Shaping a nanobody interface against an Actinomycetota DNA glycosylase

The target was a DNA glycosylase from Actinomycetota, possibly one domain of the full protein: MSESLDDLPEVADLAGPGMRLLLVGINPSPLTARTGYHFAHPGNRFYPALRRAGVLPEAARTPELAAPVLVERGVGITNLSPRPTARADELDDEEVRAGRERVTAAVRAHGPRVVAVAGVTSYRVAFADRRARLGRQAHDLEGAELWVVPNPSGLNAHATIDSLARDYREVAEAAGVPLDDVPTLP

The starting binder was a nanobody (VHH): QVQLVETGGGLVQAGGSLRLSCAASGNISSINIMGWFRQAPGKQRELVAAILKIDVPLYADSVKGRFTISRDNTKGSVYLQMNSLKPEDTAVYYCAATENPLDFINYKYWGRGTQVTVSS

Computed backbone of the complex, before any changes:
């Protein structure tokens, strides 16, 4: 018997003390909901991009191994919506818009220096800013710098592991996240 | 329901060592993260070290290189080896545990604490 998406538990945020960077995904995939680890789909380029960026060491090959390293380096993860779907476009705009309050609460609770939303389209809906572009936004959120980075999903045809690594390293540098030395990104 | 009992605290000279132990009992199969917190008089409680069920540790900067956390998943025990102790390490040390593998801040189960005093 296959499990209904409605039966999957909500995914807990990744959080630790001294958070510097809060990364905001759109919502969990079904695999993320089943495993409990963010960006868990094998086609998702989040972990390869973070390794290429020096945010994670090469030894952090799995989400389970990566989580304590991220926390130690001051990186947290939440989502705009807790509801798992196969695709982010299955969320209606009301759910995505409610994500602004969810993220605001997480920023208040953890006090990161930088909060970065992973997805321009969802950012535009959640923050009611249809002209928003990648990078640092003009307004802060509860004292944190507010950034938009590309969606790391394998479905994002506009990004490669190298281009994601450039964008994620930039935001990690802005947040003061400790970084490993890595070969120069093209 | 999980219960945590700390042992191993005491008085030690600066530069000395202590080993704290924490025994978990009850429904310990649900525990993922175990850790040690400390609270000095007049200060907020702070994370010292945590260790996941997969035996991966995390340390506060102030103790890195001096303290080592380890666990025995079979016994439900966690240990903190504290070397090169300093007077600022003086605190009540609490064992804590949570089922949540992603939240290193909020722990569901707490021990009563054990006093560690480091004299100069």
């Amino acid at each position: 018997m296959s499990e209904s998406l409605d039966d999957l538990p909500e995914v807990a945020d990744l959080a630790g003390p001294g958070m510097r960077l809060l990364l905001v995904g759109i919502n969990p995939s079904p695999l993320t909901a089943r495993t409990g680890y963010h960006f868990a789909h094998p086609g998702n380029r989040f972990y390869p991009a973070l390794r290429r960026a020096g945010v994670l060491p090469e030894a952090a090959r799995t989400p389970e191994l990566a989580a304590p390293v991220l926390v130690e380096r001051g990186v947290g993860i939440t989502n705009l919506s807790p509801r798992p779907t196969a695709r982010a476009d299955e969320l209606d705009d009301e759910e995505v818009r409610a994500g602004r309050e969810r993220v605001t609460a997480a920023v208040r609770a953890h006090g990161p220096r930088v909060v970065a939303v992973a997805g321009v389209t969802s950012y535009r809906v959640a923050f009611a800013d249809r002209r928003a572009r990648l990078g640092r936004q003009a307004h802060d959120l509860e004292g944190a710098e507010l950034w938009v980075v590309p969606n790391p999903s394998g479905l994002n045809a506009h990004a490669t592991i190298d281009s994601l690594a450039r964008d994620y390293r930039e935001v990690a540098e802005a947040a003061g996240v400790p970084l490993d030395d890595v070969p120069t990104l093209p | 329901q999980v219960q945590l009992v700390e042992t191993g605290g005491g008085l030690v000279q600066a530069g000395g060592s202590l080993r704290l132990s924490c025994a978990a009992s009850g429904n310990i199969s649900s525990i993922n993260i175990m850790g040690w917190f400390r609270q000095a008089p007049g200060k907020q409680r702070e994370l010292v070290a945590a260790i996941l069920k997969i035996d991966v540790p995390l340390y506060a900067d102030s103790v890195k290189g001096r303290f080592t956390i380890s666990r025995d998943n079979t016994k439900g025990s966690v240990y903190l080896q504290m070397n090169s102790l300093k007077p600022e390490d003086t605190a009540v040390y609490y064992c804590a545990a949570t089922e949540n593998p992603l939240d290193f801040i909020n722990y569901k189960y707490w021990g009563r604490g054990t006093q560690v005093t480091v004299s100069s």

The binding site joined two regions of the target. Loops supplied the stretch from E10 to P17, along with G36 and Y37, while a helical surface presented E64, L65, A67, P68, V71 and E72. Residues are numbered sequentially along each chain, not by an antibody scheme. All structures and changes in binding described here came from computation rather than experiment.

In the starting model, binder CDR2 residues L52, I54, V56 and L58 lay against the helical surface, and framework K64 formed a salt bridge with target E72. In CDR3, L102 and F104 made backbone hydrogen bonds with target A15, while I105 covered target A15, G16 and P17.

Round 1 combined F104L and I105S and gave a large predicted loss of binding. The ring of binder F104 had rested on target P68 and V71, with I105 against the neighboring loop. The variant could not be placed reliably on the target, so its contacts were unknown. Removing nonpolar surface at adjacent positions was a plausible cause, although the two effects could not be separated.

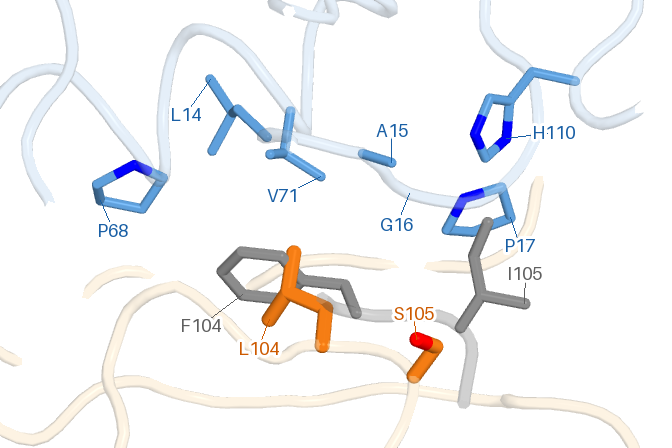
F104L and I105S near target A15, G16, P17, P68 and V71, with old side chains in gray, new ones in orange and target residues in blue. The close-ups each come from a single predicted structure, whose polar contacts are dashed; the text counts only contacts that most of the models share.

In round 2, a variant carrying D103I and I105L was predicted to bind much more weakly than the starting design. Binder D103 had only grazed target D13 and A15, whereas I105 sat firmly against the target loop. No dependable model of the complex emerged. Either the loss of a small polar residue within CDR3 or the altered branching at 105 might have spoiled the fit.

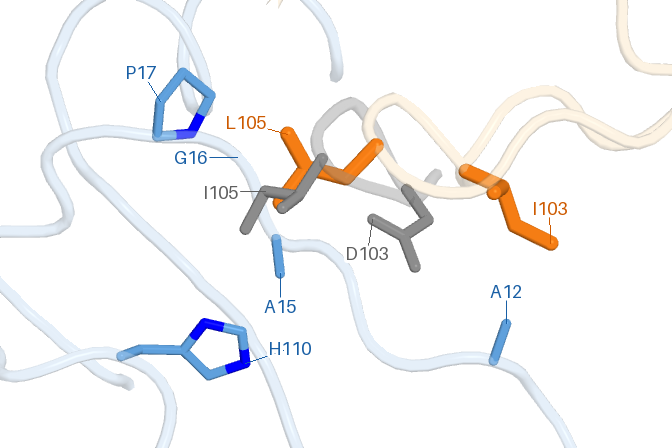
D103I and I105L beside target A12, A15, G16 and P17.

Round 3 tested L58I, which brought a predicted gain and became the current lead. Leucine had contacted target V71 and E72, while isoleucine contacted P68 and E72. The two side chains have the same size, but isoleucine branches closer to the backbone. The shift toward the nonpolar ring of target P68 may have seated CDR2 better on the helix.

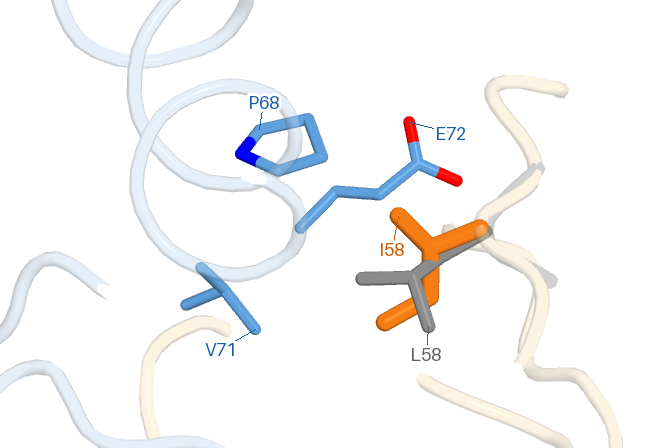
L58I with target P68, V71 and E72.

D103S, in round 4, produced a large predicted loss. Aspartate had lightly touched target D13 and A15, and serine still brushed A15, so direct contacts did little to explain the result. Aspartate often supports turns by hydrogen bonding to nearby backbone, and the shorter serine may have been less able to hold CDR3 in shape.

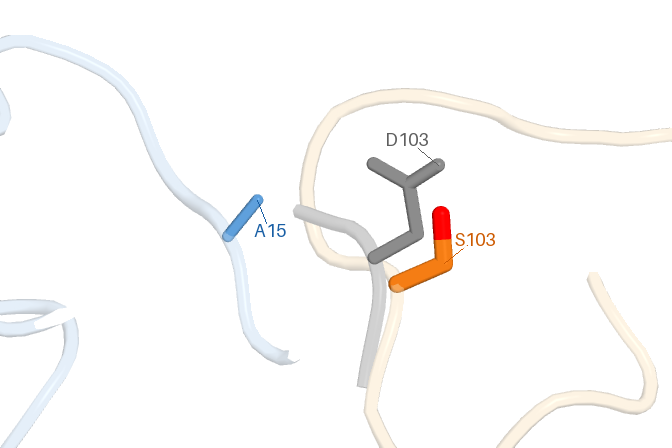
D103S next to target A15.

Round 5 introduced L52T, I58L, N100R and L102N together, and the variant was predicted to bind more tightly. Binder T52 kept the contact with target P68, the restored L58 spanned P68, V71 and E72, and R100 lay more fully against A12. At binder position 102, leucine had contacted target D13, L14 and Y37. Asparagine retained L14 and hydrogen bonded to the backbone of target G36, something a leucine side chain cannot do.

Nearby, binder I54 gained contact with target L65, and binder P101 with target Y37. Binder F104 reached target L14 but lost its backbone hydrogen bond to A15. The new polar interaction at 102 may have helped, but no single substitution could take the credit. All four were carried forward in the current lead.

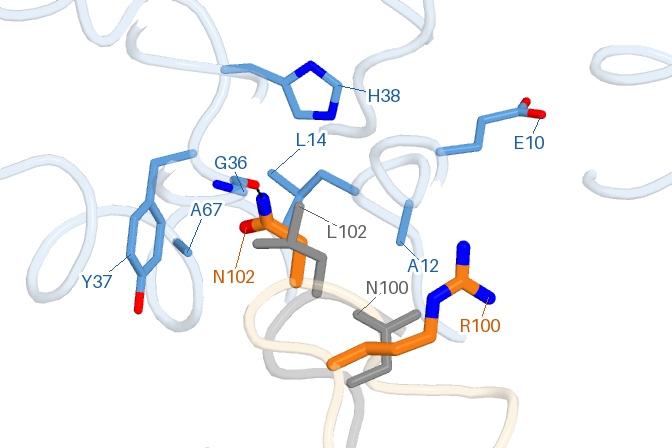
L102N and N100R among target E10, A12, L14, G36 and Y37.

For round 6, the substitutions were P57R, L58F, F104D and I105V, and the result was a large predicted loss. In the lead, binder P57 had skimmed target P68, L58 had lain along the helix, and I105 had covered target A15 and G16. Binder F104 had occupied a nonpolar patch formed by target L14, A67, P68 and V71. The variant had no reliable binding arrangement. Placing a charged aspartate on that patch was probably costly, though the other changes could also have contributed.

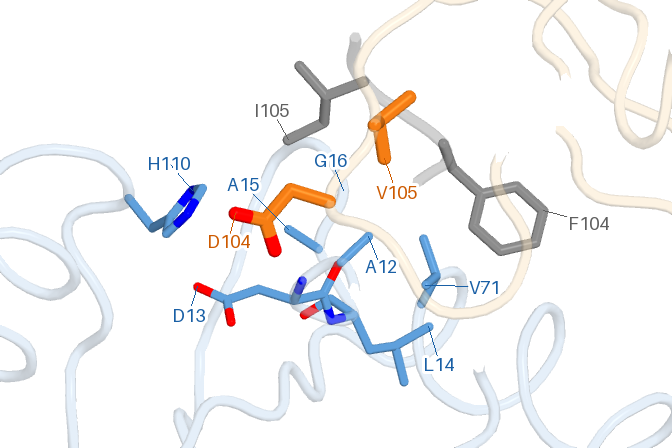
F104D and I105V, with the variant overlaid on the earlier design's pose, near target L14, A15, G16 and V71.

Round 7 paired V56F with P101L, and predicted binding fell sharply. Binder F56 kept target P68 and added V69, while L101 contacted target G36 and Y37 as proline had. Binder N102 and F104 even gained backbone hydrogen bonds with target A15. However, binder L58 lost target P68, F104 lost target L14, and the backbone of binder Y59 lost a hydrogen bond to target E72. A bulky ring may have displaced CDR2, or removing proline may have loosened CDR3.

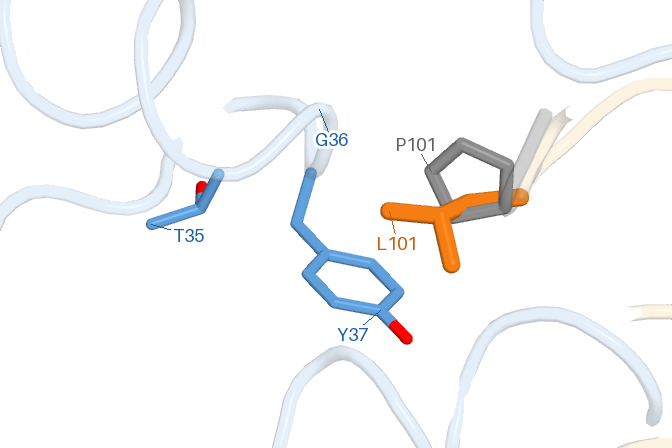
P101L beside target T35, G36 and Y37.

With F104S alone, the round 8 variant was predicted to bind far more weakly. Phenylalanine had bridged target L14 in the loop and A67, P68 and V71 in the helix, and without it no convincing complex was obtained. A small polar serine presumably could not cover this hydrophobic patch. This substitution isolated the importance of position 104, which had previously changed only in combination.

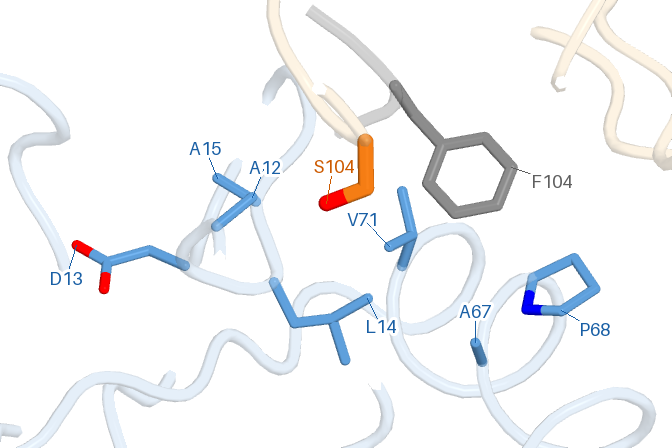
F104S, with the variant overlaid on the earlier design's pose, near target L14, A67, P68 and V71.

Round 9 tried F104L by itself and also gave a large predicted loss. Of the target residues that phenylalanine had reached, leucine kept only V71. Binder L58 also came away from target P68, and the hydrogen bond between binder Y59 and target E72 disappeared. Taken with the serine result, this suggested that hydrophobicity alone was insufficient and that the patch needed the reach and broad face of the ring.

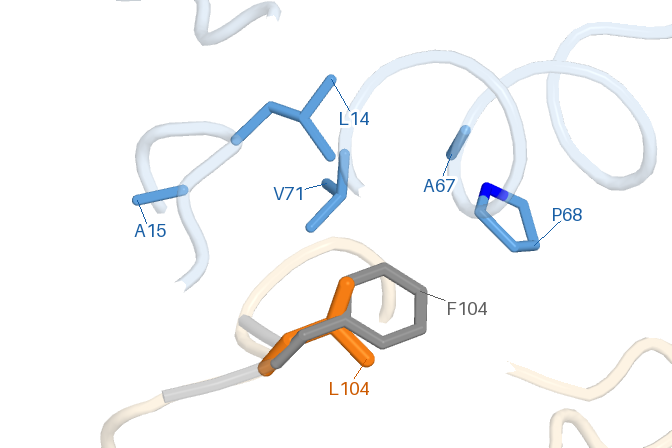
F104L with target L14, A67, P68 and V71.

In round 10, L58G weakened predicted binding greatly. Leucine had stretched across target P68, V71 and E72, whereas glycine scarcely reached E72. Binder F104 also lost target L14 and A67. New contacts from binder V56 to target L65 and from binder N102 to target A12 evidently did not compensate. Since both leucine and isoleucine had served in leads, position 58 appeared to need a substantial aliphatic side chain over the helix.

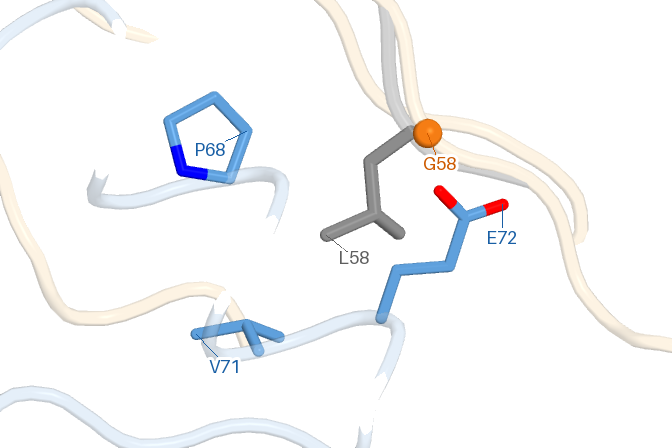
L58G facing target P68, V71 and E72.

D103Y followed in round 11, with a large predicted loss. Aspartate had made only glancing contact with target A12 and D13, while tyrosine settled against A15. At the same time, binder R100 lost target A12, and binder F104 lost target L14 and A67. The large ring may have gained its own contact at the expense of the preferred shape of CDR3.

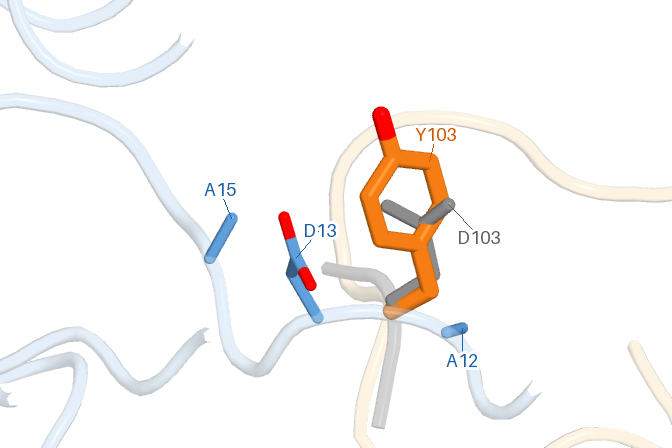
D103Y near target A12, D13 and A15.

Round 12 made the substitution D103N, which yielded a predicted gain and was kept in the current lead. Asparagine itself only brushed target D13 and A15. Its neighbor N102, however, gained contact with target A12, a hydrogen bond to the A12 backbone, and a backbone hydrogen bond with A15. Binder F104 lost target L14 and A67 here too, so those losses alone could hardly explain the tyrosine result.

Asparagine preserves the size and shape of aspartate, unlike serine or tyrosine, but carries no charge. A reasonable inference was that it maintained the CDR3 turn while easing repulsion from the acidic target D13.

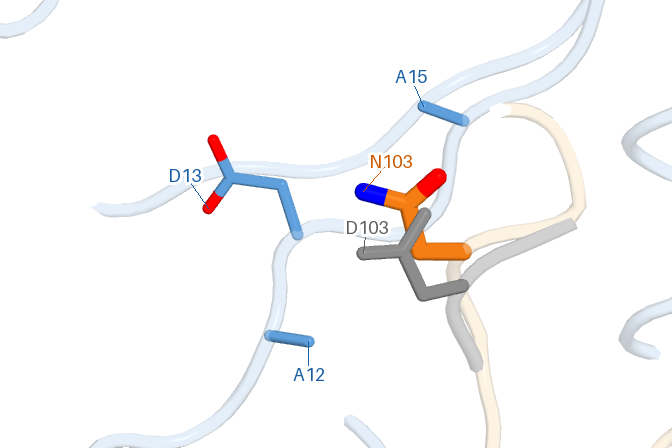
D103N near target A12, D13 and A15.

The round 13 variant carried I31L and Y107F and was predicted to bind more tightly, so it became the current lead. Neither position, 31 in CDR1 or 107 in CDR3, touched the target consistently before or after. The only new contact was between binder V56 and target L65. An indirect effect on the binding loops was possible, but the contacts did not establish a cause or show which substitution mattered.

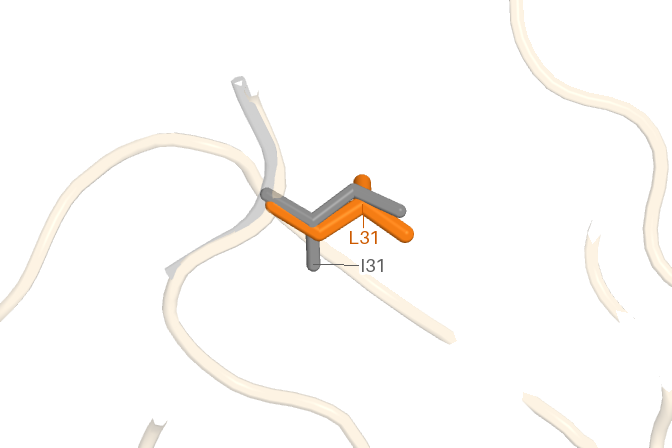
I31L in the binder, with no target residue close enough to be drawn.

Round 14 combined V56L and R100G for a predicted loss. Leucine contacted target L65 and P68 as valine had, and glycine gave up the arginine's faint contact with target E10. Binder N102 gained target D13, but target E72 lost both its hydrogen bond with binder Y59 and its contact with binder K64. These changes suggested a shift along the helix, although added flexibility from glycine could also have played a part.

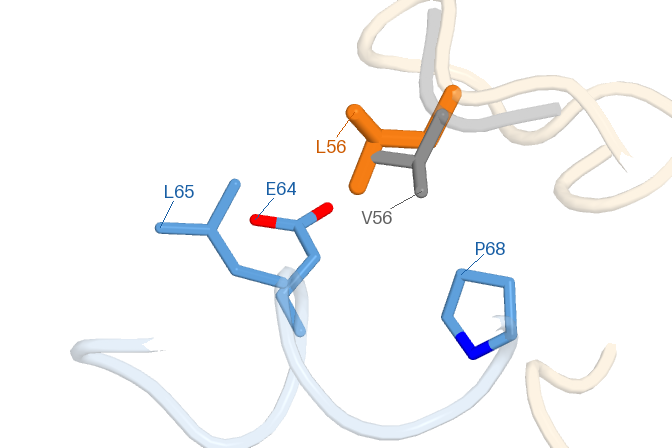
V56L beside target E64, L65 and P68.

P101T, tested in round 15, was predicted to make the nanobody bind much more weakly. Proline had rested against target G36 and Y37. Threonine kept Y37 and hydrogen bonded to the G36 backbone, and binder R100 regained target A12, so the contacts offered no clear reason for the loss. Proline restricts backbone motion, and its value may have lain in holding CDR3 ready to bind, a reading also consistent with the earlier variant containing P101L.

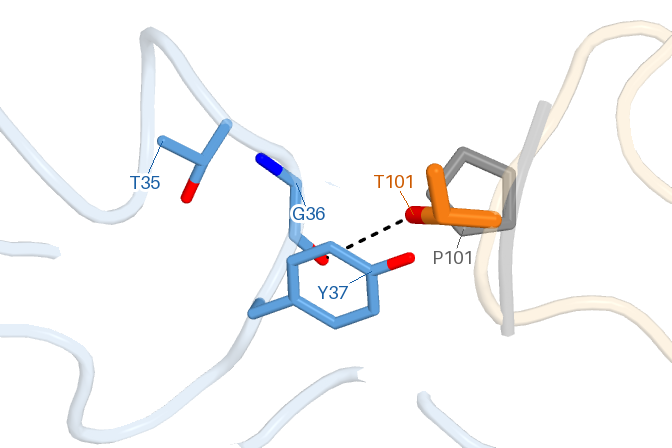
P101T beside target T35, G36 and Y37.

Round 16 brought together N32Y, V56L, N102G and I105V, and the predicted loss was large. Binder N32 had grazed target Y37, while Y32 lay against target E64 and hydrogen bonded to it. Binder L56 kept target L65 and P68, but V105 retained A15 without G16. Glycine at 102 lost the hydrogen bonds to target A12, A15 and G36 and hardly reached L14. Binder T52 and Y59 also lost their respective links to target P68 and E72. Dismantling the network at 102 was a likely contributor, though it was not tested alone.

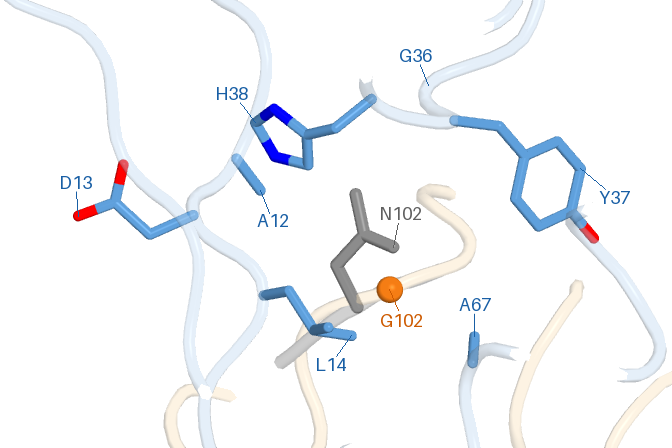
N102G among target A12, L14, G36 and Y37.

In round 17, V56L on its own gave a predicted loss. Leucine again preserved the contacts with target L65 and P68, but binder T52 lost P68 and binder Y59 lost its hydrogen bond to target E72. That bond had disappeared in every variant with leucine or phenylalanine at 56, suggesting that side chains larger than valine nudged CDR2 away from the helix. V56L could therefore have accounted for much of the loss in round 14.

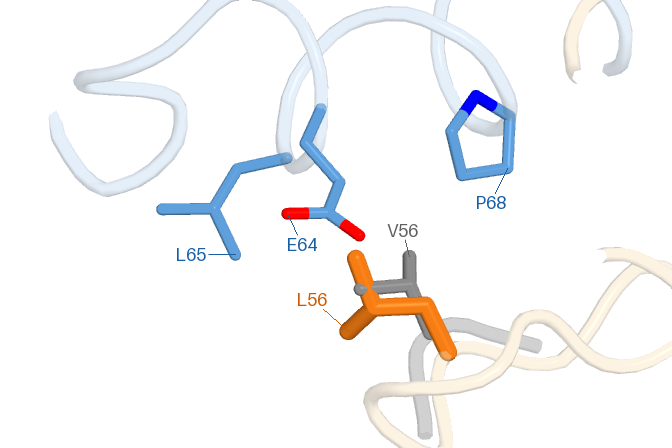
V56L with target E64, L65 and P68.

Round 18 paired N32D with N102I, and the variant was predicted to bind far more weakly. Binder N32 had been marginal to the interface, near target Y37, while N102 had hydrogen bonded to target A12, A15 and G36. No trustworthy placement was found for the variant. Isoleucine has no side-chain hydrogen bonding groups, which offered a likely explanation, but an effect of the new charge at 32 could not be excluded.

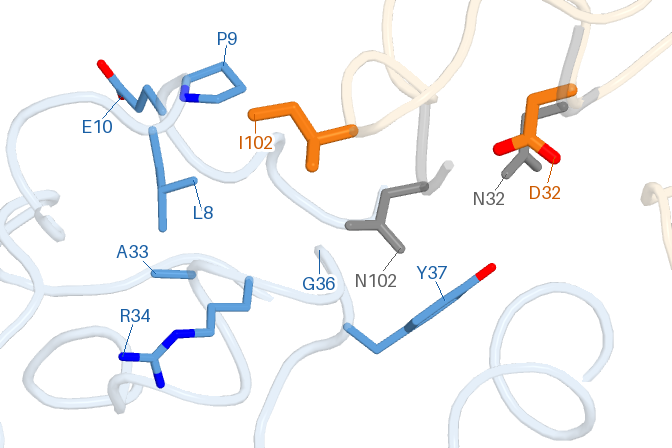
N102I and N32D, with the variant overlaid on the earlier design's pose, near target E10, R34, G36 and Y37.

The best design overall was the lead from round 13: QVQLVETGGGLVQAGGSLRLSCAASGNISSLNIMGWFRQAPGKQRELVAAITKIDVPLYADSVKGRFTISRDNTKGSVYLQMNSLKPEDTAVYYCAATERPNNFINFKYWGRGTQVTVSS

It differed from the start by I31L, L52T, N100R, L102N, D103N and Y107F, position 58 having returned to leucine. It was predicted to bind much more tightly than the starting nanobody, and its interface was modelled with confidence.

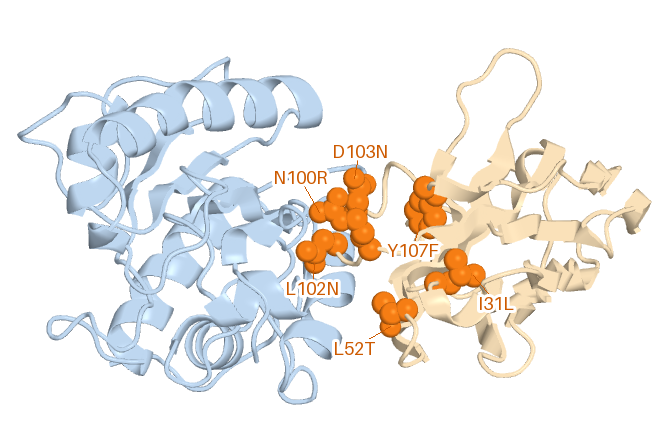
The whole final complex, with the target in pale blue, the binder in pale orange and side chains that differ from the start as orange spheres.

On the target's helical surface, the predictions favored closely fitted, largely nonpolar coverage of L65, P68 and V71. The binder supplied this through an aromatic F104, an aliphatic leucine or isoleucine at 58 and a compact V56, flanked by T52 and I54, with the Y59 backbone bonded to target E72. Along the target loops, they favored hydrogen bonds to the backbone of A12, A15 and G36. The preferred CDR3 offered a rigid P101, a polar N102 and a small, neutral N103, with I105 covering target A15 and G16.

The predictions argued against shrinking binder F104, removing the side chain at 58, enlarging V56, replacing P101 or departing from the aspartate and asparagine shape at 103. Replacing N102 or I105 was also disfavored, though only in combination with other substitutions. An added contact was often a poor trade when it came at the cost of the existing fit across the target's helix and loops.